Researcher: A loop cysteine, wedged between an aspartate and the start of a helix, marks this site on our target, a thioredoxin family protein from Pseudomonadota. The binder is a 94-residue helical minibinder.

Target: MPAPRLIVVHRRDCALCEEMLAELDKLGRSIALPPVDVVDVDADPLLRRRHGLDVPVLLVDGTVVCRHRLDPGELARALRPPPGAGG

Starting binder: SEERLREMKREIKNIIRNLKRRYPEASGAARAILEYAERVKSFKDLYRLAVMLANLLKMFEGEEREEGERLSRLLKEGDEEGILRFLEEKARRQ

This is the structural model for those sequences.
Amino acid sequence: MPAPRLIVVHRRDCALCEEMLAELDKLGRSIALPPVDVVDVDADPLLRRRHGLDVPVLLVDGTVVCRHRLDPGELARALRPPPGAGG
Amino acid sequence: SEERLREMKREIKNIIRNLKRRYPEASGAARAILEYAERVKSFKDLYRLAVMLANLLKMFEGEEREEGERLSRLLKEGDEEGILRFLEEKARRQ
């Protein structure tokens, strides 16, 4: 089973972006997290158009899970696909 | 001084609240930046708040984008009096 891919879409000199990354680092010391890739929203016009107002954005396998701030509960849900019907 | 920090923070918050009213698509960003503003306790934090405002402004078109670019230049240059004047003028116009 391939591990989920975590992507943080961020901007340079962005306090909330730094906070989300720091919170992910801290959480990764408590639970096993997949590797987190960091992408600069301003490096790609498509990313800027898609995510520019929402940075930082945390995506799990391409699906937006958090905008602006980390929600550890939402990330945990995204990393744990339940068997059978959702709950 | 703390008095100046509070004044500049207030001006930035007023500008962001007006942007929230004018641009529904920015509601999430505006709320997030306003929440960050409540945690600003130093001029270093205030600088970062001003950068967030400049970046928000640059996401719009026309005059808002031009003002965001201007604020970005003032911040990069460290022109504190220019930044203060920019904030006072923009907040007054809101």

Modeller: Every structure and binding effect we discuss is computed, not measured. The starting binder meets the target mainly through helices 2 and 3, and each trial alters the running best.

Researcher: Binder V51, in helix 3, rests against target D13. Judge the V51->L variant: does predicted binding drop?

Modeller: Yes, it drops sharply, so valine stays. Leucine still meets D13, while binder M52 gains target A15 and binder Y36 loses target L16. Its shape may unsettle the neighbouring packing.

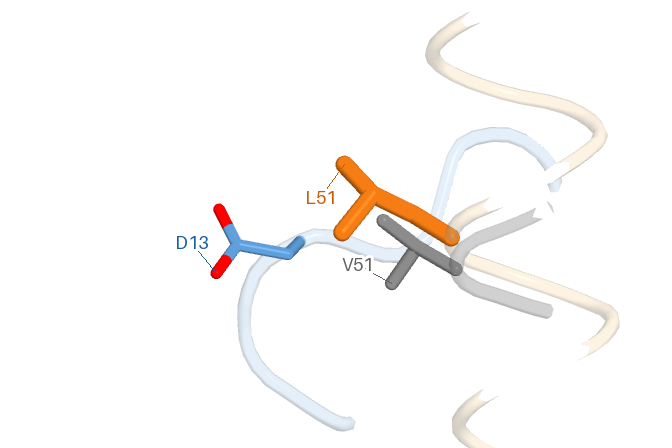
V51->L beside target D13, with the old side chain gray, the new one orange and target residues blue. Each close-up shows one of several predicted models, with close polar atoms joined by dashes; some don't hold up in repeat predictions, and the text doesn't count them.

Researcher: Binder A32, in helix 2, touches target H68. Tell me whether A32->Y leaves predicted binding better or worse than the running best.

Modeller: Worse. The binder adopts a different pose, with the tyrosine against target L53. The ring probably cannot fit where alanine sits.

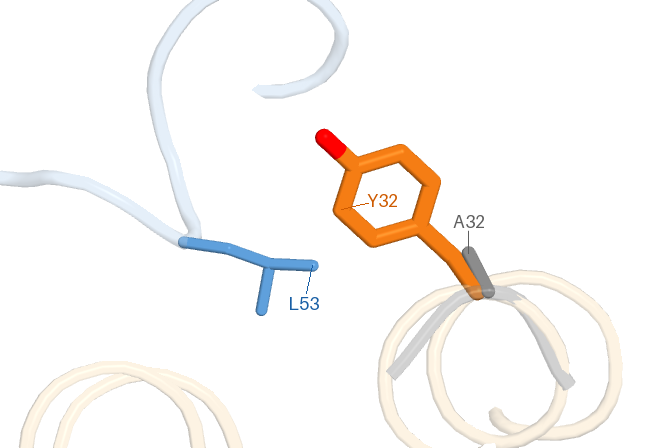
A32->Y near target L53, with the old binder laid onto the new pose.

Researcher: Binder R48, in helix 3, lies against target A15 and forms a salt bridge with target E18. What consequence does R48->K have for binding?

Modeller: Predicted binding becomes stronger, making this the running best. Lysine keeps both interactions, so the contacts don't explain the gain. Perhaps its slimmer tip places the positive charge more comfortably.

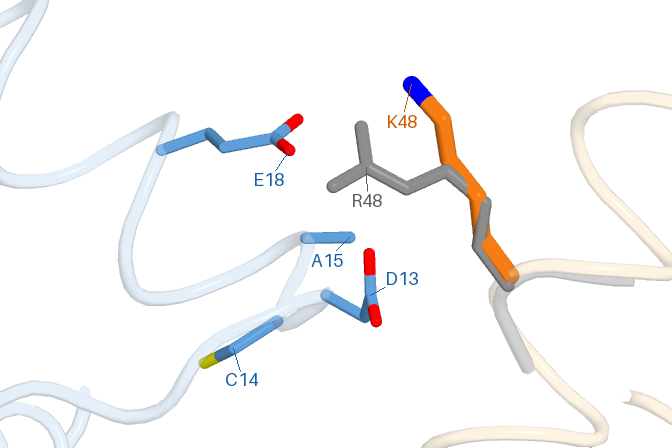
R48->K with target D13, C14, A15 and E18.

Researcher: Back to the binder alanine against target H68. Which direction does affinity move with A32->E?

Modeller: Steeply downward in the prediction, and no reliable pose emerges. Glutamate adds both length and charge in what is probably a tight space.

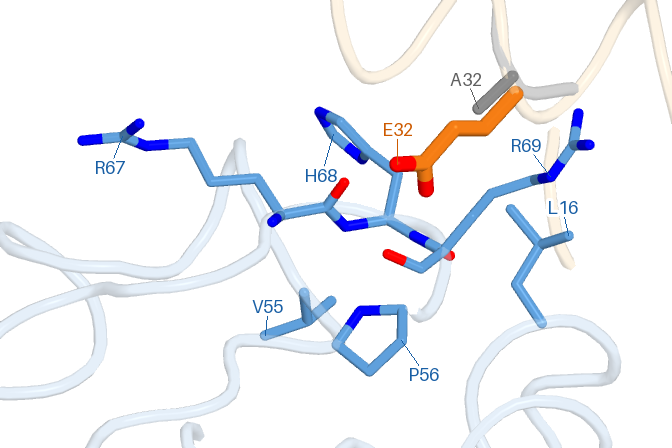
A32->E laid onto the earlier pose, among target residues including L16, H68 and R69.

Researcher: Binder K20 in helix 1 and D45 in helix 3 make no lasting target contact. Judge K20->A/D45->S: does predicted binding drop?

Modeller: No, it climbs, and both swaps carry forward. Neither new residue holds a target contact either. Alanine may steady its helix, or losing the aspartate may ease the approach to an acidic patch, but the two swaps cannot be credited separately.

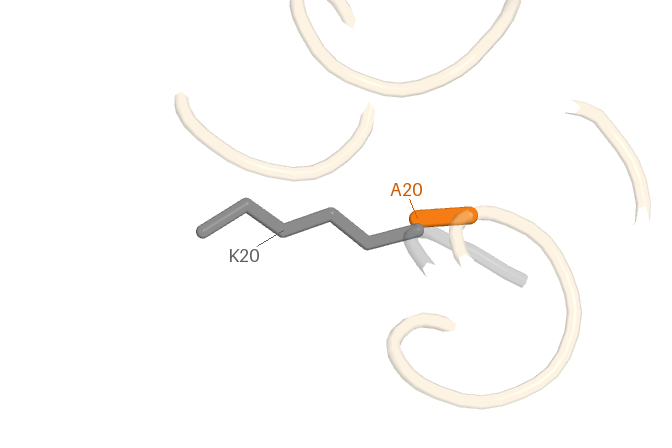
K20->A, with no target residue near enough to draw.

Researcher: Binder V51 still sits on target D13. Tell me whether V51->Y leaves modelled binding better or worse.

Modeller: Better, and it joins the running best. Tyrosine keeps the D13 contact, and binder N55 gains a hydrogen bond to the backbone of target R12. A flat ring may settle along this loop in a way that branched leucine cannot.

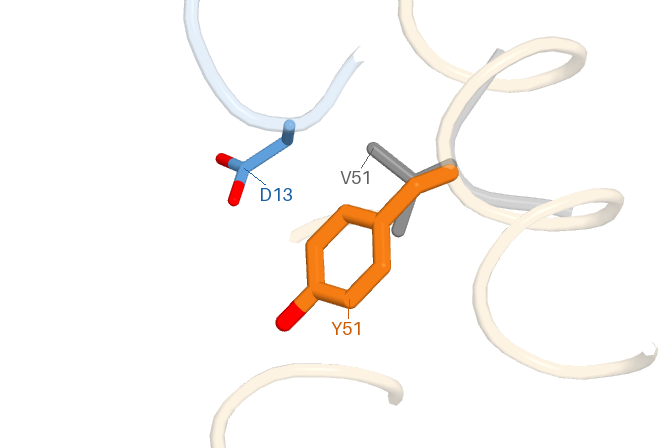
V51->Y beside target D13.

Researcher: Binder R39, in helix 2, forms a salt bridge with target E19 but lies near the positive target R69. What does R39->Y do to binding?

Modeller: Predicted binding becomes much weaker, with no dependable pose. Tyrosine cannot supply the salt bridge, which likely matters more than any repulsion from R69.

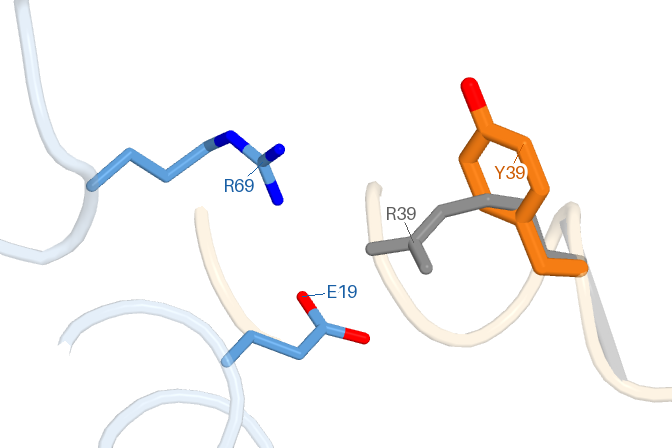
R39->Y laid onto the earlier pose, with target E19 and R69.

Researcher: Binder K76, in helix 4, only grazes target D13. Which direction does predicted affinity move with K76->E?

Modeller: Nowhere much; it stays put, and lysine is retained. Glutamate makes no persistent contact, so the position seems too peripheral for a charge reversal to matter.

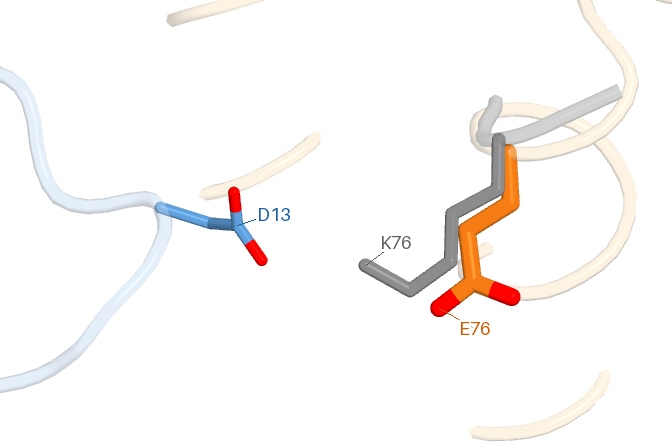
K76->E with target D13.

Researcher: Judge A32->M, which replaces the binder's methyl group against target H68: does predicted binding drop?

Modeller: Yes, it drops a long way, and the binder finds no convincing placement. Aromatic, acidic and flexible nonpolar replacements all fall behind alanine, which points to size as the problem.

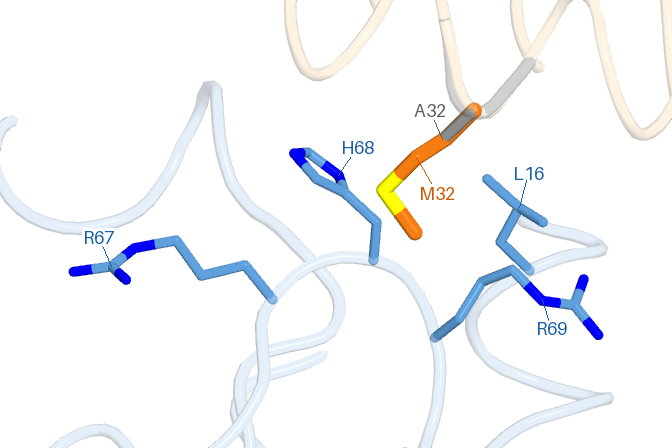
A32->M laid onto the earlier pose, with target L16, R67, H68 and R69.

Researcher: Binder I33, in helix 2, brushes target L16, and binder Y51 rests on target D13. Is predicted binding better or worse with I33->V/Y51->R?

Modeller: Far worse. Valine packs against L16, and arginine forms salt bridges with target D13 and E18 while touching target A15. The pose shifts: binder Y36 and K48 lose A15, and K48 takes over the bridge to target E19 from binder R39. The new contacts apparently fail to repay that disruption, though this trial alone cannot divide the blame between the swaps.

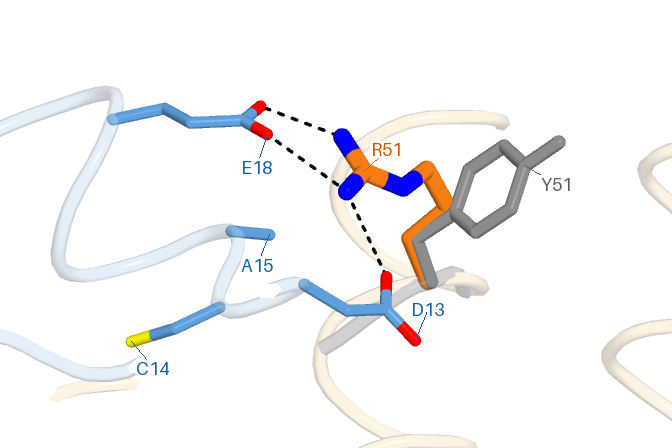
Y51->R with target D13, C14, A15 and E18, the old binder laid onto the new pose.

Researcher: Binder K48 touches target A15 and pairs with target E18. What consequence does K48->Y have?

Modeller: Computed binding becomes far weaker, and the pose is uncertain. Both arginine and lysine bridge to E18, so this position probably needs a positive charge; the ring's bulk may also interfere.

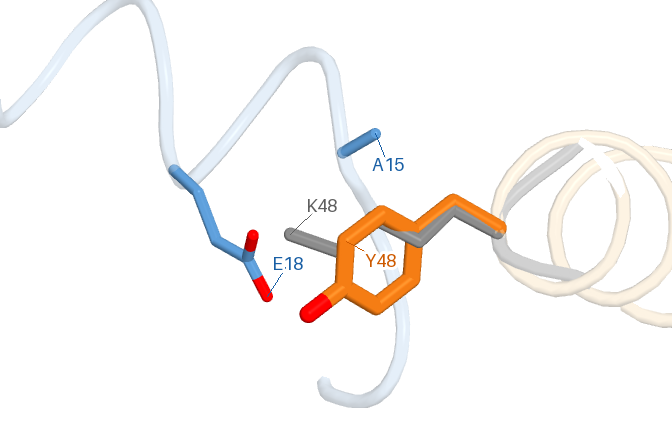
K48->Y laid onto the earlier pose, with target A15 and E18.

Researcher: Binder R65, in helix 4, sits near another positive charge, the target's own R48. Which way does affinity move with R65->K?

Modeller: It is predicted to stay about level, so arginine remains. Lysine has no regular target contact, which suggests that the proximity of the two arginines costs little.

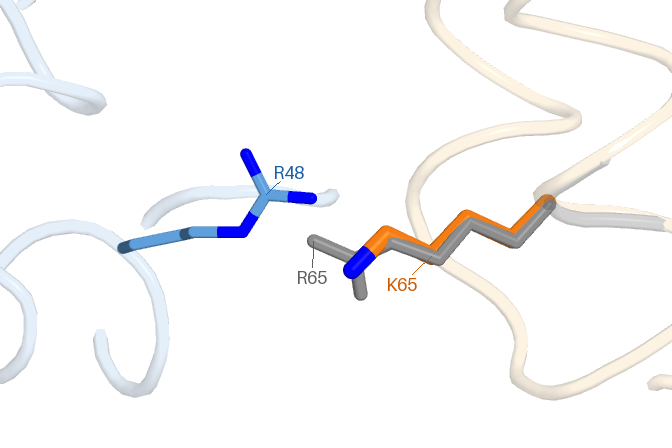
R65->K with target R48.

Researcher: Binder E25, in helix 2, leans on target L53, and binder K58, in helix 3, has a backbone hydrogen bond to target R48. Judge E25->G/K58->Y: does predicted binding drop?

Modeller: Yes, it drops. Neither position keeps a stable target contact. Glycine has no side chain to pack and may loosen the helix, while tyrosine may disturb the hydrogen bond's geometry. Either swap or both could be responsible.

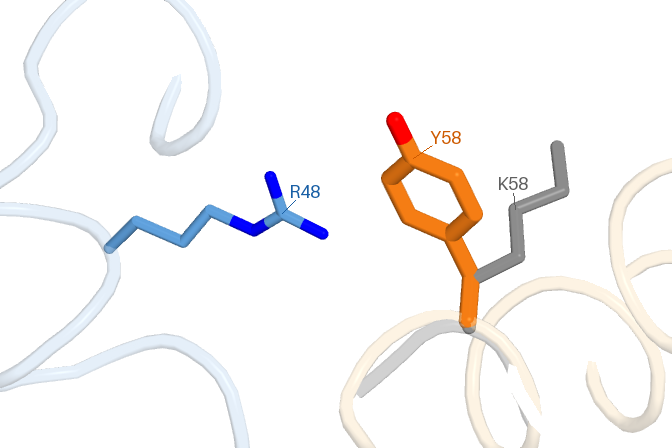
K58->Y with target R48.

Researcher: Binder Y36, in helix 2, now lies across target A15 and E19. Tell me whether Y36->I leaves expected binding better or worse.

Modeller: Much worse, with no trustworthy pose. Isoleucine is hydrophobic but shorter and branched, and probably cannot cover the target helix as the ring does.

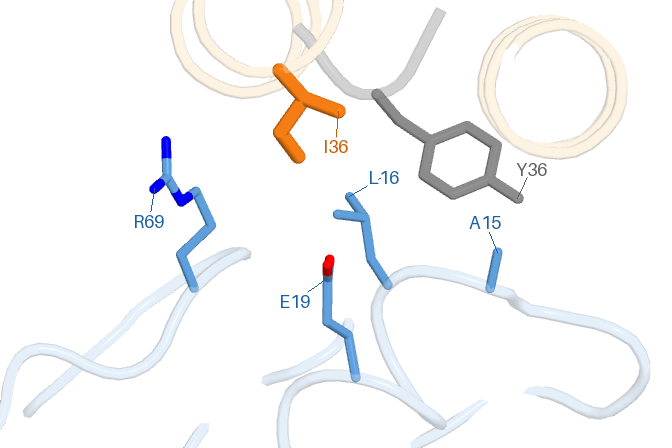
Y36->I with target A15, L16, E19 and R69.

Researcher: What consequence does Y51->R have by itself, replacing the binder's ring on target D13?

Modeller: Predicted binding becomes much weaker, even with binder I33 intact. Arginine again bridges to target D13 and E18 and touches target A15. Binder Y36 and K48 lose A15, and K48 trades E18 for target E19. The arginine seems to compete for partners its neighbours already use, so added salt bridges need not help.

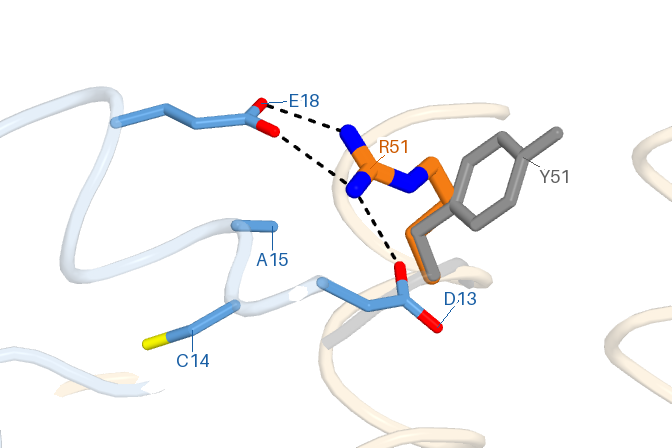
Y51->R alone with target D13, C14, A15 and E18, the old binder laid onto the new pose.

Researcher: Binder M52, in helix 3, nestles against target A15 and L16. Which direction does predicted affinity move with M52->W?

Modeller: Downward, by a lot. Tryptophan gives up both contacts and only skims target D13. Binder I33 gains packing on L16, but binder K48 loses A15. The rigid double ring is probably too bulky for a nonpolar patch that flexible methionine can follow.

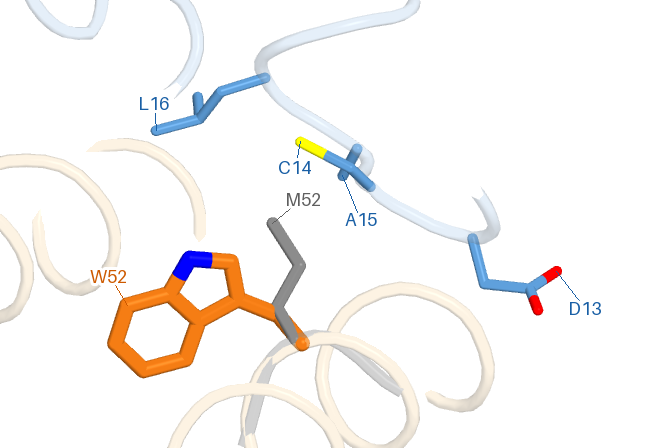
M52->W with target D13, C14, A15 and L16.

Researcher: Return to binder Y36, on target A15 and E19. Judge Y36->N: does modelled binding drop?

Modeller: Yes, heavily, leaving no well-defined pose. Neither small, polar asparagine nor nonpolar isoleucine stands in for tyrosine, suggesting that its broad ring, and perhaps its hydroxyl, matters.

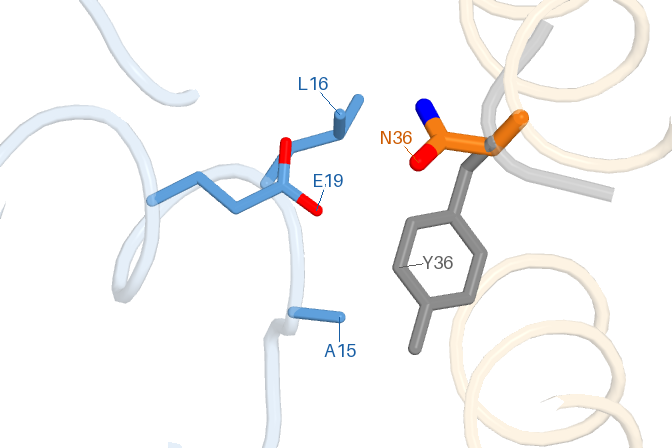
Y36->N with target A15, L16 and E19.

Researcher: Y51->F removes the hydroxyl from the binder's ring against target D13. Is predicted binding better or worse than the running best?

Modeller: Neither; it looks about equal, and tyrosine stays. Phenylalanine also rests on D13, so the ring likely provides the benefit, with little help from the hydroxyl.

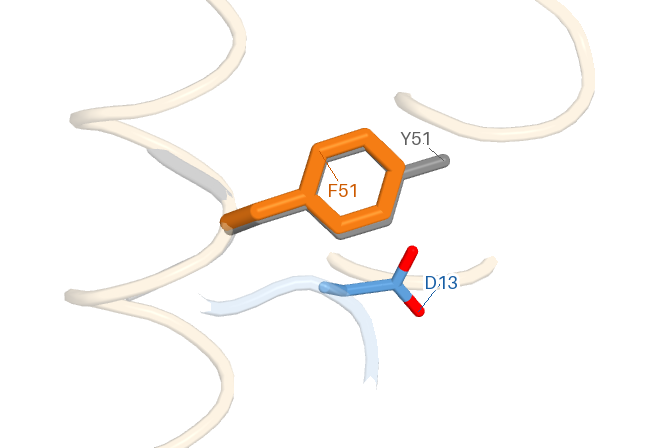
Y51->F beside target D13.

Researcher: Which design comes out best overall?

Modeller: The one carrying K20->A/D45->S/R48->K/V51->Y. It is predicted to bind far better than the start, with a confidently modelled interface.

Final binder: SEERLREMKREIKNIIRNLARRYPEASGAARAILEYAERVKSFKSLYKLAYMLANLLKMFEGEEREEGERLSRLLKEGDEEGILRFLEEKARRQ

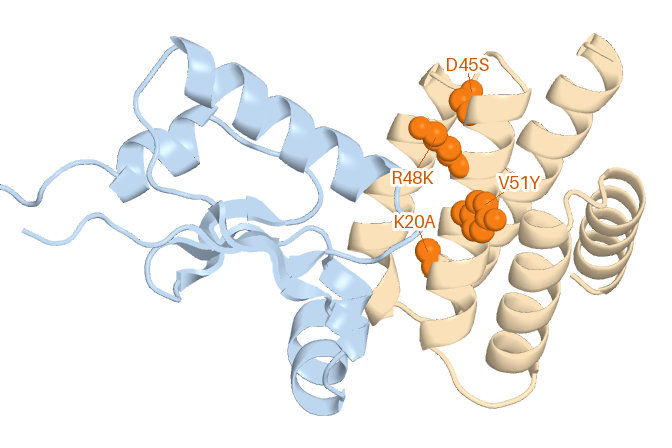
The whole final complex, with the target pale blue, the binder pale orange and side chains that differ from the start as orange spheres.

Researcher: What does this target want from a binder?

Modeller: The predictions favor close packing around target A15 and L16, flanked by charge pairs. On the binder, that means tyrosine at 36 and flexible methionine at 52, with R39 facing target E19 and lysine, ahead of arginine, at 48 facing target E18. They also favor tiny alanine at 32 against target H68, and an aromatic ring at 51 against target D13.

In that arrangement, binder N55 hydrogen-bonds to the backbone of target R12 and D13, and binder M59 covers target R48, G52 and L53, though neither is varied here. Binder E25 and K58 look worth keeping, on the evidence of a joint swap. Binder A20 and S45 are favored as a pair away from the interface, while positions 65 and 76 tolerate the swaps tried.

The predictions argue against enlarging binder positions 32 or 52, replacing the positive residues at 39 or 48 with tyrosine, removing the ring at 36, or putting leucine or arginine at 51, however inviting the nearby acids look.